The problem at this site is mixed chemistry. Arginines, glutamines and acids from the target's helices crowd around a few greasy side chains, so a binder has to pair charges, satisfy polar groups and still find something oily to cover. The target is a DUF3263 domain-containing protein from Actinomycetota, and the binder is a nanobody. Everything here, structures and binding effects alike, comes from a structure prediction model's own assessment of the interface; none of it was measured.

Target sequence: MSYPQDFAAAAEASGIDVRAQQILDFEREWWRYAGAKEQAVKEQFDLSPTRYYQLLNRVIDDEAALAYDPMLVKRLRRLRAARQRQRAENRLGADAR

Starting nanobody sequence: QVQLVESGGGLVQPGGSLRLSCAASGSTSNIASMGWYRQAPGEQRESVASMVRGGLAAYADSVKGRFTISRDNAKNTVALQMNSLKPEDTAVYYCHAWDVNPDSDRDYWGQGTQVTVSS

Folding the sequences together gives this model.
Amino acid sequence: MSYPQDFAAAAEASGIDVRAQQILDFEREWWRYAGAKEQAVKEQFDLSPTRYYQLLNRVIDDEAALAYDPMLVKRLRRLRAARQRQRAENRLGADAR
Amino acid sequence: QVQLVESGGGLVQPGGSLRLSCAASGSTSNIASMGWYRQAPGEQRESVASMVRGGLAAYADSVKGRFTISRDNAKNTVALQMNSLKPEDTAVYYCHAWDVNPDSDRDYWGQGTQVTVSS
Repeated sequence: MSYPQDFAAAAEASGIDVRAQQILDFEREWWRYAGAKEQAVKEQFDLSPTRYYQLLNRVIDDEAALAYDPMLVKRLRRLRAARQRQRAENRLGADAR
Repeated sequence: QVQLVESGGGLVQPGGSLRLSCAASGSTSNIASMGWYRQAPGEQRESVASMVRGGLAAYADSVKGRFTISRDNAKNTVALQMNSLKPEDTAVYYCHAWDVNPDSDRDYWGQGTQVTVSS
């Protein structure tokens, strides 16, 4: 287990890990970059969208992230839940056909 | 398979400056971020600064405005300019690299370089 779960104790004692902070800061301000979000992710992190969202999901589940920016983290958790519900509804629709 | 070598530590008076440098070698094509952590005696290791390949940087609150991270992607080096040093900045500073590939990620650490801020 690595980022950011590997630093949970340090993050709780001394604040959020700077890598988790970078991801949250990017989520707050990505719209300021030219182009689409996924292009900005590639340019800033050199990550595929799949890997980026895997990391984001780990970050927003960390209590240190919630303490760092509670409104952003709560919003991102709600967006994740909505996407999961949309995927489930799409599967039910496909199955009904 | 990334090796990190730090340099630039030393003894400095309060208010002084130091510049740390770290070079990465080996399989460096998948290094997403490089940065610095520090650990003082009896303390937990804490993150200090990090910079992703695209140049986005982050800093611990305790060093914002005093420390500046920079990165040379062509040389796979990262540097930390530390200004206005305080006794509480005394620690072993570790270079860190985060290697992300399609199937896994890895953390690589340097051996550390001592920074001592004392009059």

Residues are counted sequentially along each chain. In the starting model, the nanobody's second loop, CDR2, lies against the target's Gln22, Gln44, Phe45 and Asp46. Its third loop, CDR3, faces the target's Arg19, Arg51, Leu55 and Arg58. The framework residues Tyr37 and Ser47 reach the target's Asp17 and Val18.

The first round makes two swaps, Ser33Thr in CDR1 + Arg53Lys in CDR2. The modelled interface improves, and the pair becomes the new parent sequence. Lys53 keeps the salt bridge that Arg53 made with the target's Asp46, as its positive charge allows, and adds a hydrogen bond between its own backbone and that of the target's Gln44. Thr33 makes only faint contact, with Arg19 and Gln22. Trp98 loses its packing against Arg19, so the gain is not uniform, and the two swaps can't be credited separately.

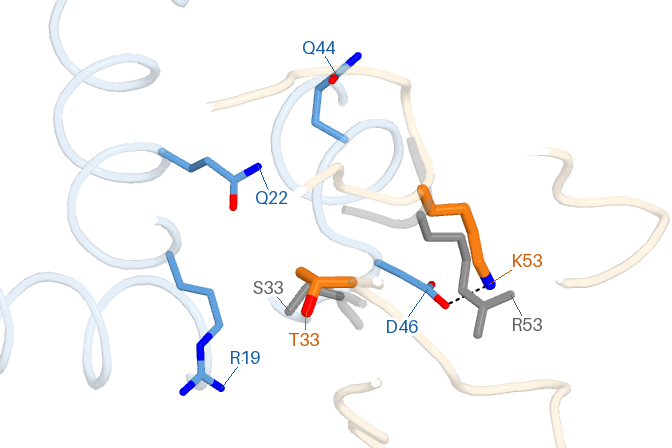
Ser33Thr + Arg53Lys near the target's Arg19, Gln22, Gln44 and Asp46, with the old side chains in gray, the new ones in orange and the target's residues in blue. Each close-up shows one of several predicted models, with close polar atoms joined by dashes; some don't hold up in repeat predictions, and the text doesn't count them.

Next come Ser50Val in CDR2 + Asp105Tyr in CDR3. Together they are predicted to impair binding severely, and the parent sequence stands. Before the change, Ser50 touches the target's Val18 and hydrogen-bonds to Gln22 through both backbone and side chain, while Asp105 forms a salt bridge with Arg51. Afterwards the model finds no placement it trusts. Valine has no hydroxyl and tyrosine no negative charge, so either loss may contribute.

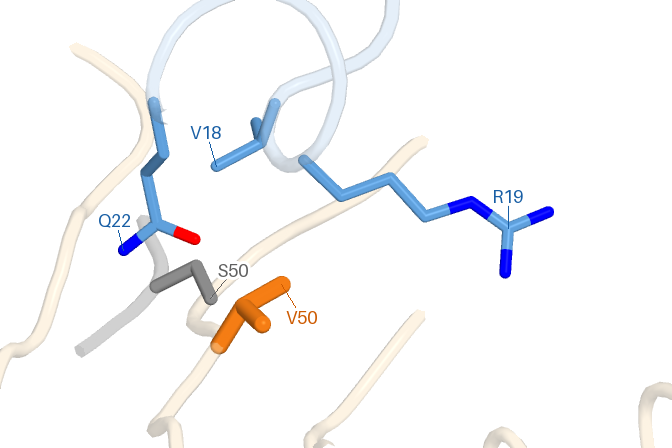
Ser50Val beside the target's Val18, Arg19 and Gln22.

The following round combines Gly54Glu + Tyr59Phe, both in CDR2. The modelled interaction becomes far weaker, so neither swap is kept. Gly54 had been sharing backbone hydrogen bonds with the target's Gln44, and the backbone of Tyr59 had been bonding to Gln21; no reliable pose remains to show what replaces them. A bulky, charged side chain where glycine had none is a plausible culprit, but the pairing leaves that unproven.

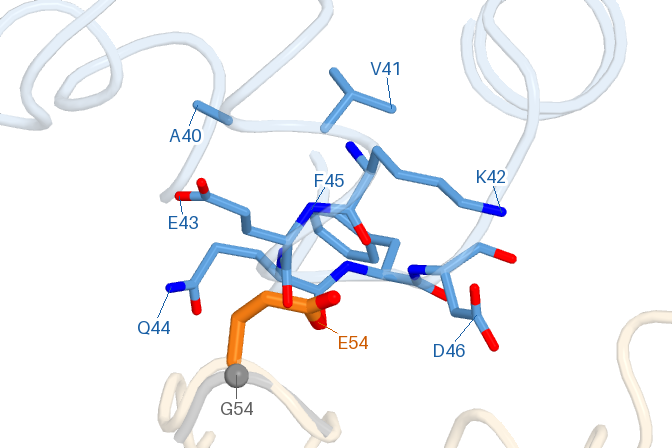
Gly54Glu laid onto the earlier design's pose, near the target's Glu43, Gln44, Phe45 and Asp46.

Now a single swap, Leu56Ile, in CDR2. It is predicted to be strongly deleterious, and the parent sequence is unchanged. The backbone of Leu56 hydrogen-bonds to the target's Gln22 and Gln44, and with isoleucine the model loses confidence in the whole arrangement. The two side chains are equally greasy and equal in size, so the difference probably lies in their shape.

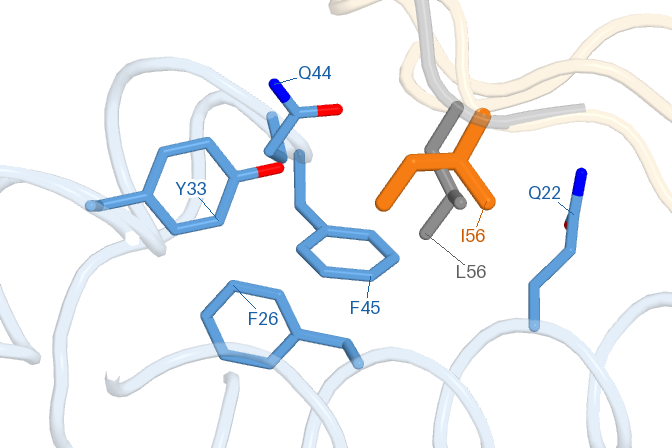
Leu56Ile near the target's Gln22, Phe26, Tyr33, Gln44 and Phe45.

Gly54 changes again, this time as Gly54Arg + Tyr59Ile. The modelled interface deteriorates drastically, and the pair is dropped. The same backbone bonds to the target's Gln44 and Gln21 are at stake, and again no dependable pose emerges. Glutamate and arginine carry opposite charges, so bulk at position 54 looks a likelier problem than charge, although Tyr59 changed both times.

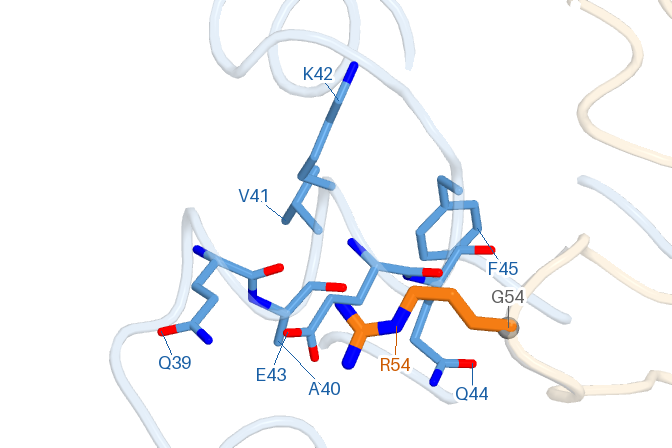
Gly54Arg laid onto the earlier design's pose, near the target's Glu43, Gln44 and Phe45.

The next swap, Asp107Arg, sits in CDR3. Binding is predicted to be badly impaired, and the parent sequence stays put. Asp107 makes a salt bridge with the target's Arg19. Arginine there sets positive against positive, which probably explains why the model can no longer place the binder with confidence.

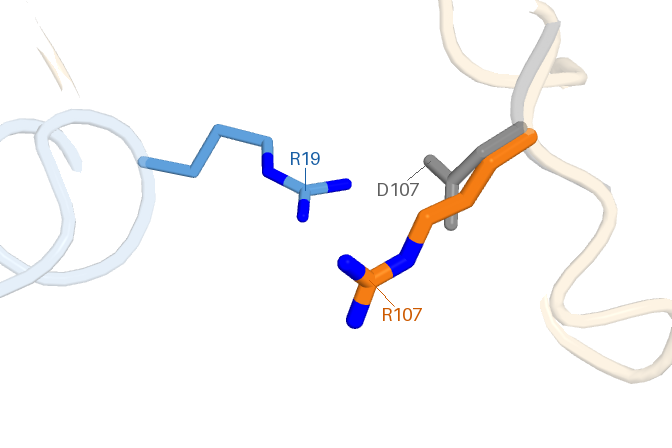
Asp107Arg laid onto the earlier design's pose, beside the target's Arg19.

Also in CDR3, Asp105Glu is tested alone. This one is predicted to be beneficial, and it joins the parent sequence. Asp105 has a salt bridge with the target's Arg51; Glu105 bridges both Arg51 and Arg58. The acid is the same but the side chain is longer, which likely helps it serve two arginines. Elsewhere Trp98 regains its packing on Arg19, while Val100 gives up its contact with Leu47.

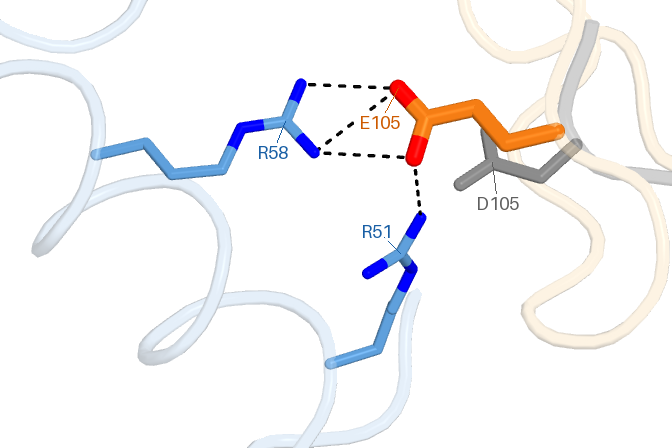
Asp105Glu with the target's Arg51 and Arg58, the old binder laid onto the new pose.

Leu56Ile returns, now in the parent that carries Glu105. The modelled interaction gets weaker, though this time the pose survives, and leucine is retained. Leu56 rests against the target's Gln22 and Phe26, with backbone hydrogen bonds to Gln22 and Gln44. Ile56 keeps only the bond to Gln22 and shifts its packing to Gln44. Glu105 also loses its bridge to Arg58. Shape again seems to matter, since greasiness hardly changes.

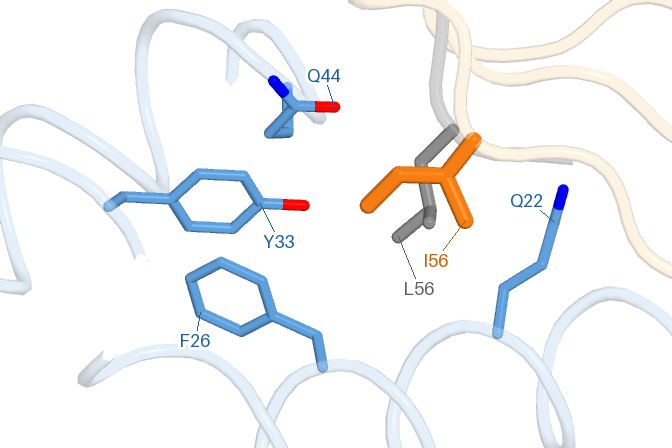
Leu56Ile in the newer parent, near the target's Gln22, Phe26, Tyr33 and Gln44.

Val52Pro follows, in the middle of CDR2. The modelled interface collapses, and valine remains. Val52 lies against the target's Gln22, Gln44 and Phe45, and no trusted pose shows proline doing the same. Proline is rigid, so it may disturb a loop whose neighbouring backbone bonds to the target.

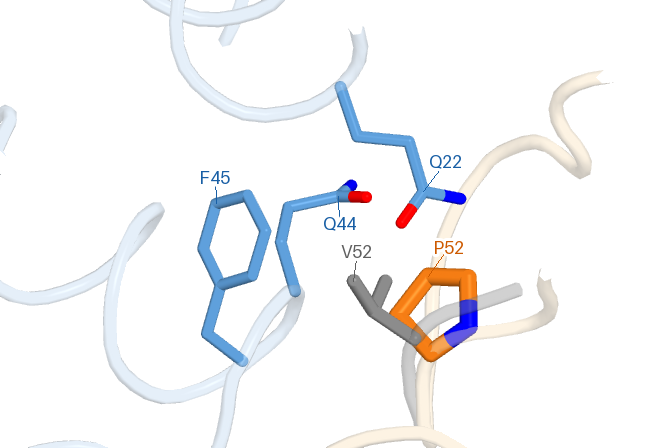
Val52Pro near the target's Gln22, Gln44 and Phe45.

Four CDR2 swaps then arrive together: Ser50Asp + Met51Val + Gly54Leu + Ala57Met. The set is predicted to be highly deleterious, and none of it is carried forward. Ser50 and Gly54 hold the hydrogen bonds to the target's Gln22 and Gln44, whereas Met51 and Ala57 only graze Gln22. Added bulk at Gly54 and a charge at Ser50 are both suspects, but with the pose lost the round can't separate them.

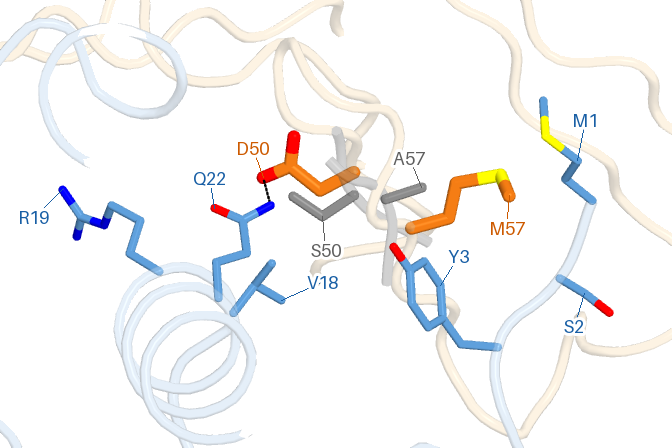
Ser50Asp and Ala57Met near the target's Val18, Arg19 and Gln22.

In CDR3, the swap is Pro102Glu. The modelled interface gets better, and Glu102 enters the parent sequence. Pro102 has only a glancing contact with the target's Arg51; Glu102 hydrogen-bonds to Ser48. A polar side chain can make such a bond where proline's cannot, which is the likely benefit. Nearby, Val100 now packs against Leu47 and Arg51, while Leu56 gives up its packing on Gln22.

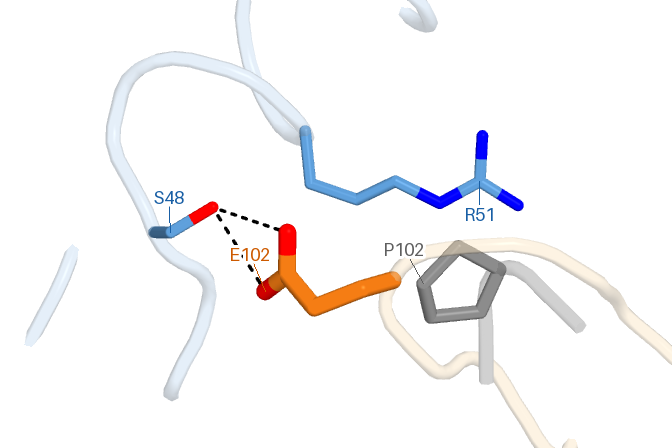
Pro102Glu beside the target's Ser48 and Arg51.

Another set of four spans both loops: Met51Gln + Gly54Leu + Tyr59Asn + Asp107Glu. Predicted binding suffers heavily, and the parent sequence holds. At risk are the backbone bonds of Gly54 to the target's Gln44 and of Tyr59 to Gln21, plus the salt bridge from Asp107 to Arg19. Glutamate keeps the negative charge, so charge loss at 107 can't be the reason; bulk at Gly54 may be, but the mixture hides the answer.

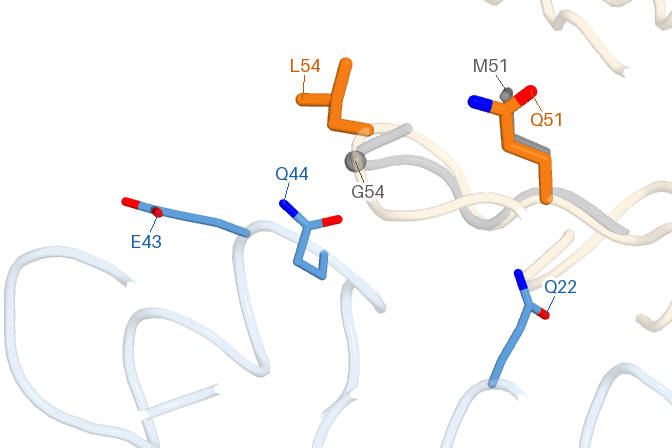
Met51Gln and Gly54Leu laid onto the earlier design's pose, near the target's Gln22, Glu43 and Gln44.

The next four are Ala32Val + Met51His + Val52Leu + Asn101Thr. As a group they are predicted to improve binding, and all four are carried forward. Val32, in CDR1, now packs against the target's Phe45 and Leu47, where Ala32 only brushed Phe45. Leu52 covers Gln22 as well as Gln44 and Phe45. His51 still just grazes Gln22, and Thr101 keeps the backbone bond to Arg51. Larger greasy side chains at 32 and 52 offer a reasonable explanation, not an isolated one.

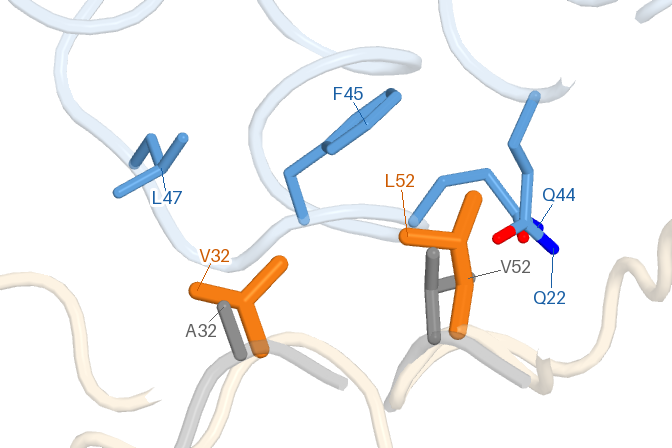
Ala32Val and Val52Leu near the target's Gln22, Gln44, Phe45 and Leu47.

Position 52 changes once more, with Leu52Met. The modelled interaction weakens, and leucine stays. Methionine touches the same three target residues, so the direct contacts don't explain the result. The losses are nearby: Val32 leaves Leu47, and the backbones of Lys53 and Gly55 lose hydrogen bonds to Gln44.

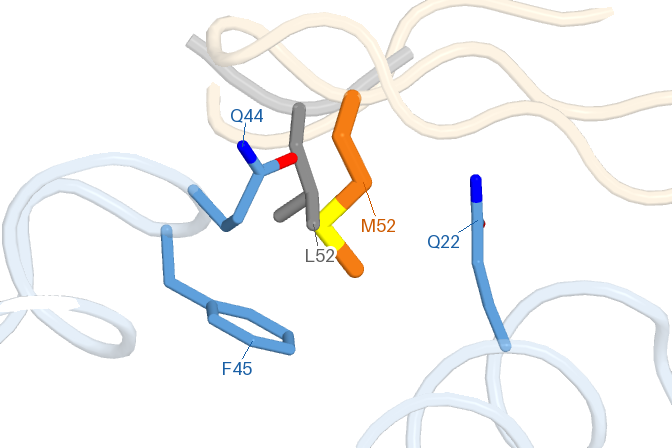
Leu52Met near the target's Gln22, Gln44 and Phe45.

In CDR3 comes Trp98Leu. The modelled interface deteriorates sharply, so tryptophan is kept. Trp98 packs against the target's Arg19 and Leu55; Leu98 keeps only a faint contact with Arg19. Leucine is greasy but smaller and not aromatic, and it probably covers too little.

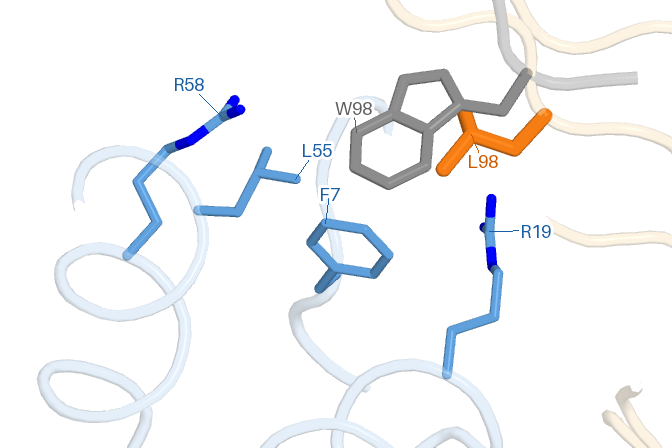
Trp98Leu near the target's Phe7, Arg19, Leu55 and Arg58.

Asp103Trp, also in CDR3, is the next swap. It is predicted to be neutral, and the parent sequence is left as it is. Both side chains make the same slight contact with the target's Arg51, so even a large change in size and charge appears to matter little here.

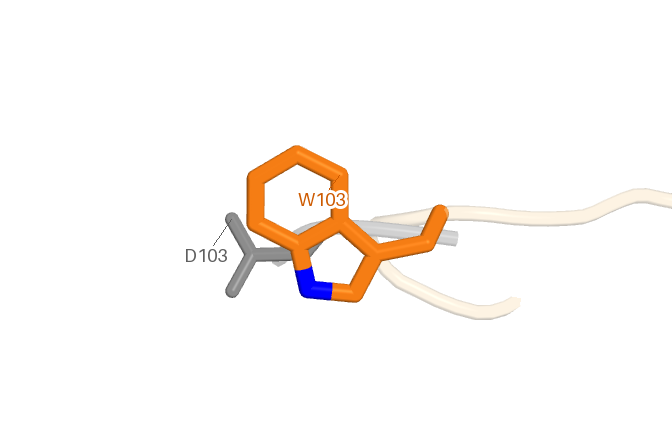
Asp103Trp, with no target residue close enough to be drawn.

The swap after that is Thr101Gln. The modelled interface is essentially unchanged, and threonine stays. The contact at 101 is a hydrogen bond from the binder's backbone to the target's Arg51, and it persists with either residue, which fits a side chain of little consequence.

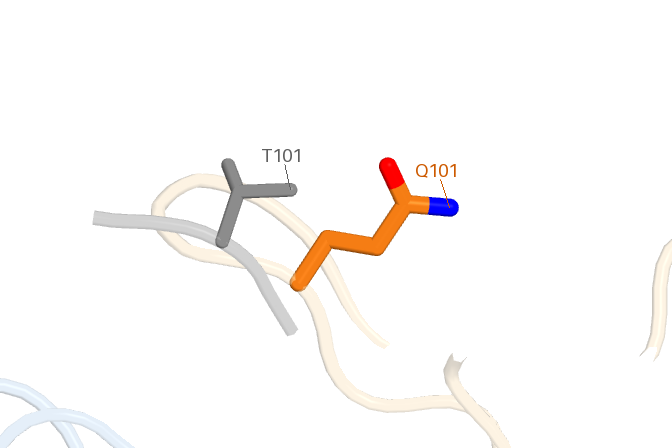
Thr101Gln, with no target residue close enough to be drawn.

That closes the rounds. The best design is the parent sequence that emerged from the four-swap round with Val32 and Leu52, and its modelled interface is predicted to be far better than the starting one.

Final nanobody sequence: QVQLVESGGGLVQPGGSLRLSCAASGSTSNIVTMGWYRQAPGEQRESVASHLKGGLAAYADSVKGRFTISRDNAKNTVALQMNSLKPEDTAVYYCHAWDVTEDSERDYWGQGTQVTVSS

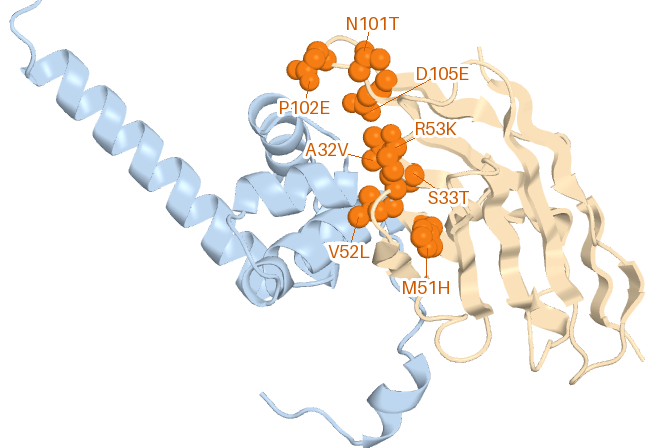
The whole final complex, with the target in pale blue, the binder in pale orange and the side chains that differ from the start as orange spheres.

So what does this target want from a binder, as far as the predictions go? They favor acids in CDR3 facing the target's arginines: glutamate at 105 for Arg51 and Arg58, and aspartate at 107 for Arg19, where arginine fares very badly. Glutamate at 102, reaching Ser48, is favored over proline. Between these, Trp98 needs its broad aromatic surface against Arg19 and Leu55.

CDR2 wants greasy side chains of the right shape. Leucine at 56 beats isoleucine in both tests, and leucine at 52 beats methionine, while proline at 52 is best avoided. Valine at 32 and lysine at 53 belong to winning combinations, so their own shares remain open.

Gly54 is best left alone: glutamate, arginine and leucine all appear there only in failing rounds, though always with other swaps. Ser50 and Tyr59 call for similar caution on similarly mixed evidence. Positions 101 and 103 look tolerant, at least to the swaps tried. Whether any of these designs binds in reality is a question only an experiment can answer.